Editing a nanobody against the Aliivibrio salmonicida UPF0231 protein VSAL_I2591

Target, VSAL_I2591: MDYEFKKNTLDGTYHANFSMGHEAMGRWLVEDVAKDTELLAELYKQIAAVKNTQDEWKLSGKVMTLVLTDQEVIVQENALFENSEEEFEEDIHIYDDECISVCGLEDFETMLQSWEAFIRRF

Starting nanobody, numbered sequentially rather than by an antibody scheme: EVQLVESGGGLVQAGGSLRLSCAASGFTSRIYVAGWYRQAPGKQRVVVASIDALDITKYPDSVKGRFTISRDNAKNTVYLQMNSLKPEDTAVYYCAKQSLWDRSNVHWGQGTQVTVSS

All structures and binding effects here were predicted by a model, and experiments might show something different.

1. The edits I31Y in CDR1 and Q98Y in CDR3 left predicted binding essentially unchanged. Tyrosine offers a broad ring and a hydrogen-bonding hydroxyl, but neither the starting nanobody nor this variant could be placed reliably on the target, so there were no contacts to compare. The starting sequence remained the parent.

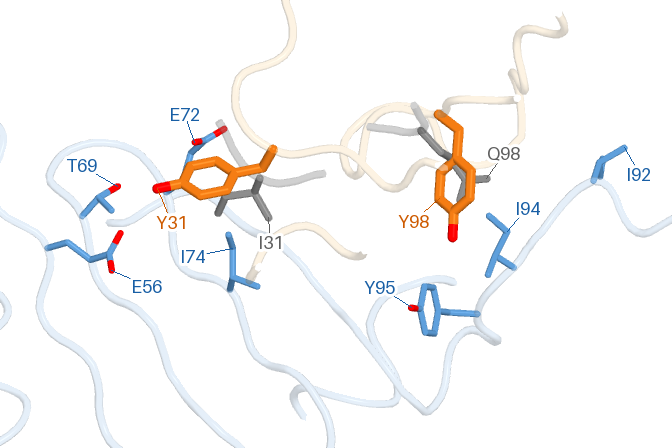
I31Y and Q98Y, with old side chains in gray, new ones in orange, and target residues including Glu72, Ile74, Ile92 and Tyr95 in blue. The close-ups each come from a single predicted structure, whose polar contacts are dashed; the discussion ignores those that don't recur across predictions.

2. With R30Q in CDR1, computed binding went down. The edit replaced a positive side chain with a shorter, neutral one, so the charge may have mattered, though the binding geometry was too uncertain to show why. Arg30 stayed.

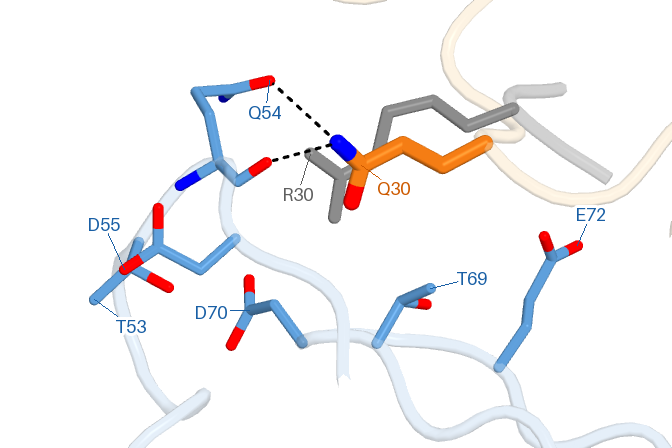
R30Q near target Gln54, Asp55, Asp70 and Glu72.

3. V106I in CDR3 made no real difference to predicted binding. It added one carbon to an already hydrophobic, branched side chain, and the nanobody still had no well-defined position on the target. The edit was not kept.

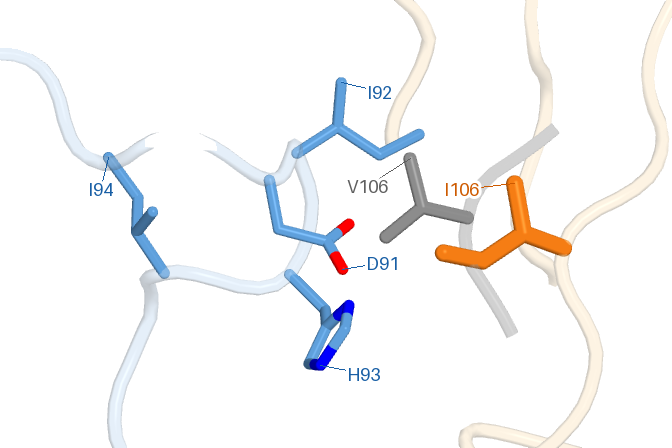
V106I beside target Asp91, Ile92, His93 and Ile94.

4. Pairing V33I in CDR1 with V106I left the modelled interaction about as strong as the parent's. A little more aliphatic bulk in both loops did not resolve how the two proteins met, and neither edit was carried forward.

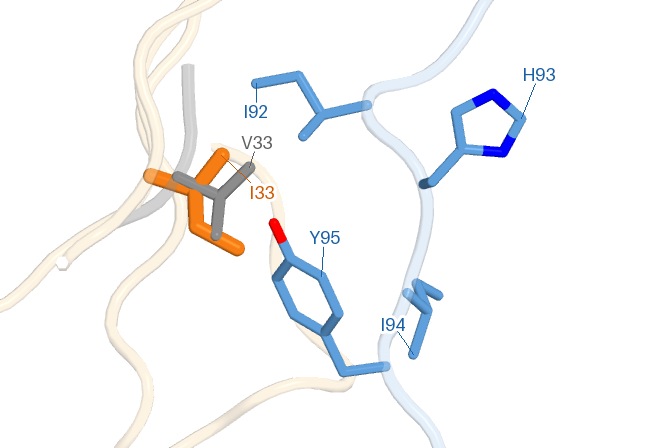
V33I with target Ile92, His93, Ile94 and Tyr95.

5. The combination of R30K in CDR1 and R103N in CDR3 reduced predicted binding and was dropped. Lysine preserved the charge at position 30 without arginine's guanidinium group, while asparagine removed the charge at 103. Either could have been responsible, and there were no trustworthy contacts to settle it.

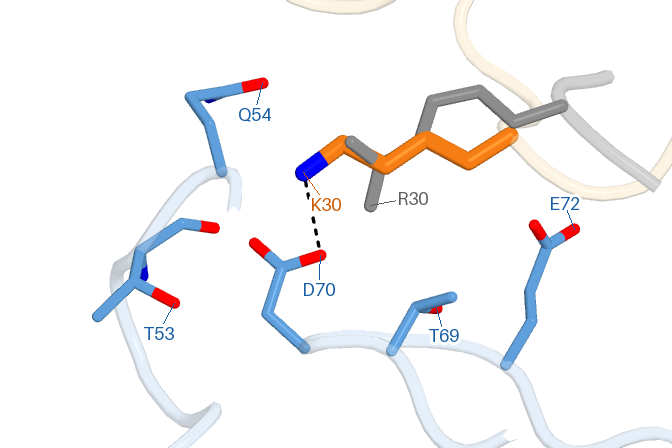
R30K near target Gln54, Asp70 and Glu72.

6. With L54I in CDR2 and W101R in CDR3, the modelled interaction became much stronger, and the complex took on a well-defined arrangement. Binder Ile54 rested against target Thr65 and Gln76, and its backbone hydrogen-bonded to target Lys58. Binder Arg101 lay along target Glu72 and Val102 and hydrogen-bonded to the backbone of Gln71. A flexible cation plausibly suited this acidic neighborhood better than a bulky indole, while isoleucine's branching may have fitted the strand surface better than leucine's. Neither edit was tested alone, and both went into the new parent.

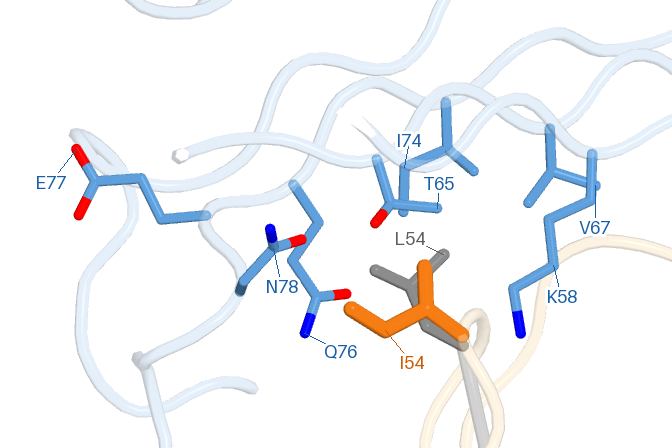
L54I among target Lys58, Thr65, Val67 and Gln76.

7. Q98I in CDR3 improved predicted binding. The binder's glutamine had only grazed target Ile92, whereas isoleucine settled against it, and binder Val33 gained contact with target Tyr95. The likely reason was that a nonpolar side chain matched this hydrophobic patch better than an amide did. This variant became the parent.

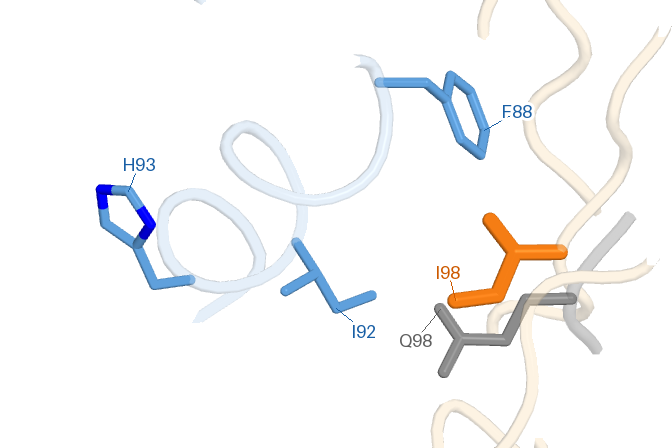
Q98I with target Phe88, Ile92 and His93.

8. Computed binding held about level with S50M in CDR2 and L100F in CDR3. Binder Ser50 had lacked a consistent partner, but methionine reached target Phe81 and Ile92. At binder position 100, leucine's contact with target Tyr95 gave way to a ring against target Ile74, Ile94, Ile100 and Val102. Binder Arg45 also gained a salt bridge to target Asp91. Losses in CDR1 may have offset all this, as Arg30 gave up hydrogen bonds to target Gln54 and Glu72, and Ile31 left target Val102. The parent was retained.

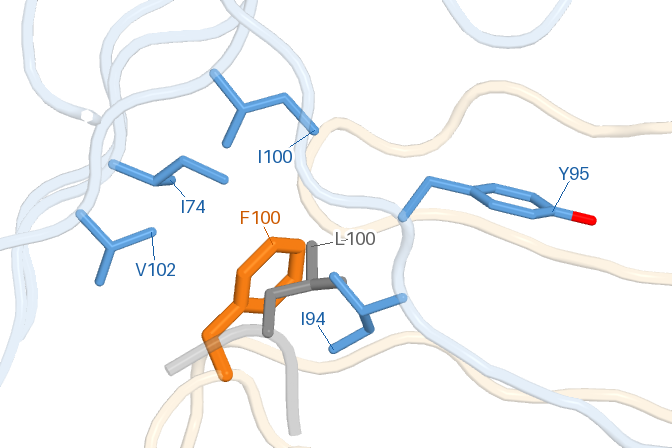
L100F amid target Ile74, Ile94, Tyr95, Ile100 and Val102.

9. G35M in CDR1 together with K58L in CDR2 left predicted binding about the same. Methionine reached target Ile92 from a position that had made no lasting contact. Leucine kept the contact with target Phe81 and added Phe88, but could not reproduce lysine's hydrogen bond to the Phe81 backbone. The added hydrophobic contact may only have balanced that polar loss, and neither edit was kept.

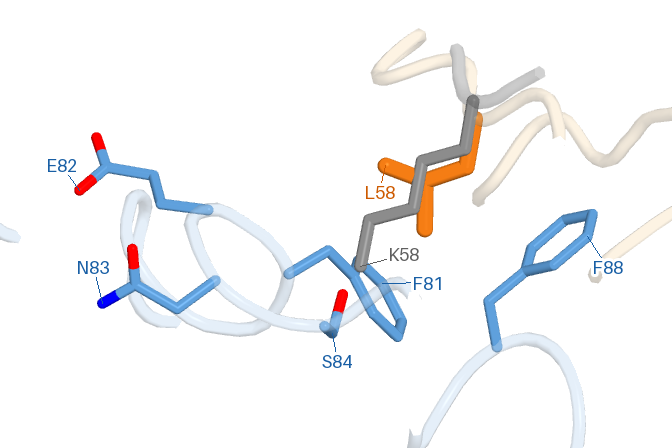
K58L beside target Phe81, Asn83 and Phe88.

10. S104K in CDR3, on its own, left the modelled interaction essentially as strong as before. Neither serine nor lysine engaged the target consistently, so the new charge apparently had no partner in this arrangement. Some contacts came and went elsewhere, and the parent stayed as it was.

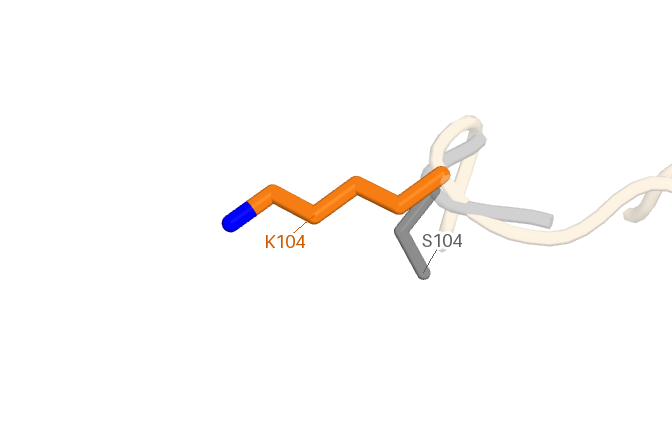
S104K, with no target residue close enough to be drawn.

11. The CDR2 edits D52I and K58W weakened the modelled interaction. Binder Asp52 had hydrogen-bonded to target Gln76, and binder Lys58 to the backbone of target Phe81. Their replacements made nonpolar contacts instead, isoleucine with target Leu80, Phe81 and Tyr95, and tryptophan with Phe81 and Ile94. The nanobody shifted, and its Ile54 lost hold of target Lys58, Thr65 and Gln76. The polar residues may have been keeping CDR2 in register, or the added bulk may have displaced it. Both edits were discarded.

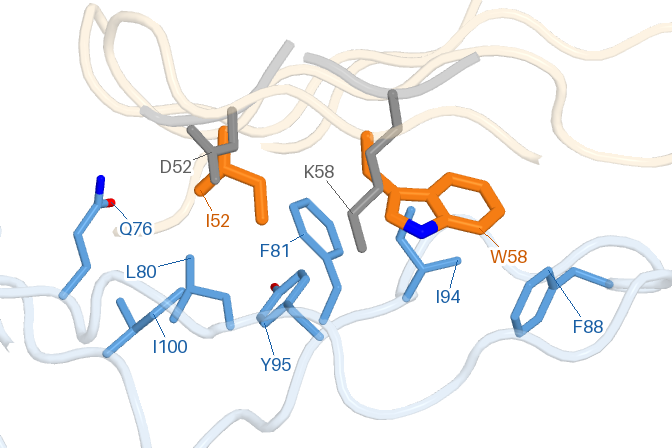
K58W and D52I with target Gln76, Leu80, Phe81, Ile94 and Tyr95.

12. When I31G in CDR1, I56N in CDR2, and L100F and S104K in CDR3 were combined, computed binding went up. Binder Ile31 had leaned on target Glu72, Ile74 and Val102, while glycine formed a backbone hydrogen bond to Glu72. Binder Ile56 had merely brushed target Asn78, but asparagine hydrogen-bonded to that residue's backbone and touched Phe81. Binder Phe100 traded leucine's contact with target Tyr95 for target Asp97, Ile100 and Val102. Position 104, previously unengaged, now hydrogen-bonded through lysine to the backbone of target His93 and Tyr95. The nanobody also moved, giving its Arg30 a salt bridge to target Glu56 and its Ser50 a hydrogen bond to target Tyr95. Since variant 8, containing L100F, and variant 10, with S104K, had been neutral, those side chains may have needed this new seating to help, though no edit could be credited alone. All four entered the parent.

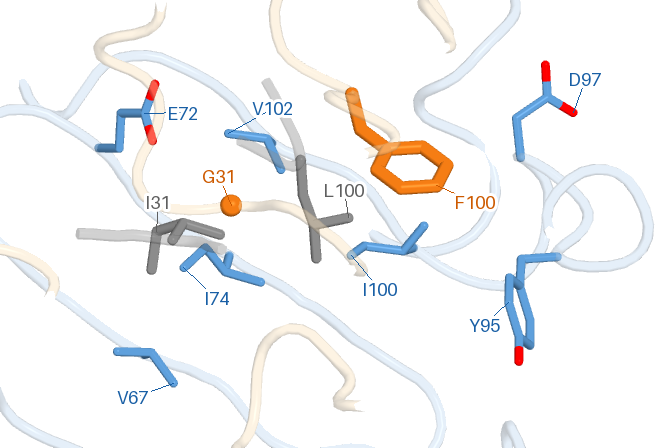
I31G and L100F with target Glu72, Ile74, Tyr95, Asp97, Ile100 and Val102.

13. Restoring four starting residues through I54L, N56I, R101W and K104S reduced predicted binding. Binder Leu54 still touched target Thr65 and Gln76 but lacked the backbone hydrogen bond to target Lys58, and binder Ile56 disengaged from target Asn78 and Phe81. Tryptophan covered target Glu72, Val102 and Cys103 as arginine had, without the salt bridge to Glu72. Binder Ser104 hydrogen-bonded to target Asp97 in place of His93 and Tyr95, and the nanobody shifted. The lost polar interactions probably outweighed the new contacts, although their separate costs were unknown. The parent was kept.

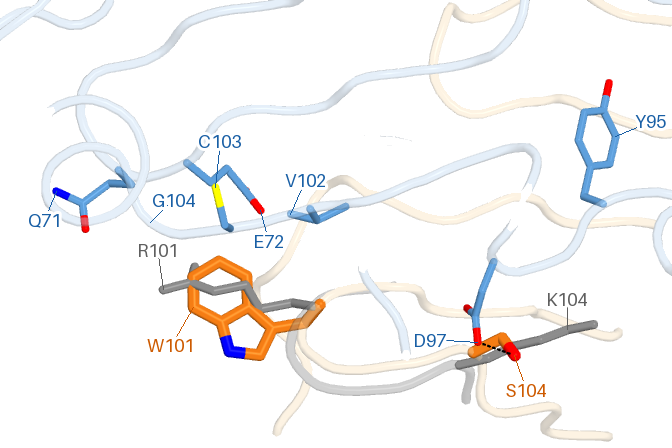
R101W and K104S near target Glu72, Tyr95, Asp97, Val102 and Cys103.

14. After K58H in CDR2, predicted binding was practically unchanged. Histidine stayed against target Phe81, reached Glu86 and hydrogen-bonded to Glu89, but gave up lysine's bonds to the backbone of target Phe81 and Asn83. The binder's framework gained contact with target Glu89 and Glu90, while its Ser50 lost target Phe81 and Tyr95. It looked like an even exchange, and the edit was not adopted.

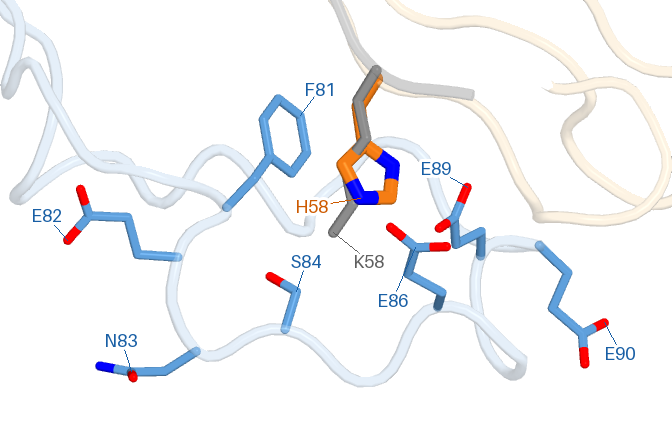
K58H with target Phe81, Asn83, Glu86 and Glu89.

The best design overall was variant 12, which carried I31G, L54I, I56N, Q98I, L100F, W101R and S104K. Its predicted binding was far stronger than the starting nanobody's, and its interface was modelled with confidence.

Final sequence: EVQLVESGGGLVQAGGSLRLSCAASGFTSRGYVAGWYRQAPGKQRVVVASIDAIDNTKYPDSVKGRFTISRDNAKNTVYLQMNSLKPEDTAVYYCAKISFRDRKNVHWGQGTQVTVSS

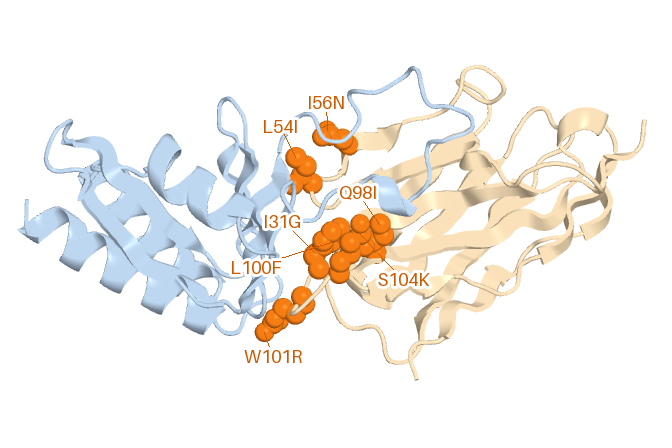
The whole final complex, with the target in pale blue, the binder in pale orange, and side chains that differ from the start as orange spheres.

Against this target, the predictions favored long positive side chains facing the acidic residues, with binder Arg30 paired to target Glu56 and binder Arg101 to target Glu72. Every variant that replaced either arginine fared worse. Target Glu72 also drew hydrogen bonds from binder Ser29 and the CDR1 backbone, where a glycine sufficed at position 31.

Hydrophobic side chains were favored at particular sites. The clearest case was aliphatic Ile98 against target Ile92 and Tyr95, a patch it shared with binder Val33, Tyr37 and Val106. Branched Ile54 against target Thr65 and Gln76, and aromatic Phe100 against target Ile100 and Val102, were supported only as parts of combinations.

Elsewhere, the predictions favored hydrogen-bonding residues: binder Asp52 for target Gln76, binder Ser50 for target Tyr95, and binder Asn56, Lys58 and Lys104 for exposed target backbone. Position 58 also tolerated histidine, or leucine alongside G35M. The changes to avoid were removing those interface arginines and making positions 52 and 58 bulky and nonpolar together. More broadly, extra hydrophobic contact around target Phe81 brought no predicted gain when hydrogen bonds were traded away to get it.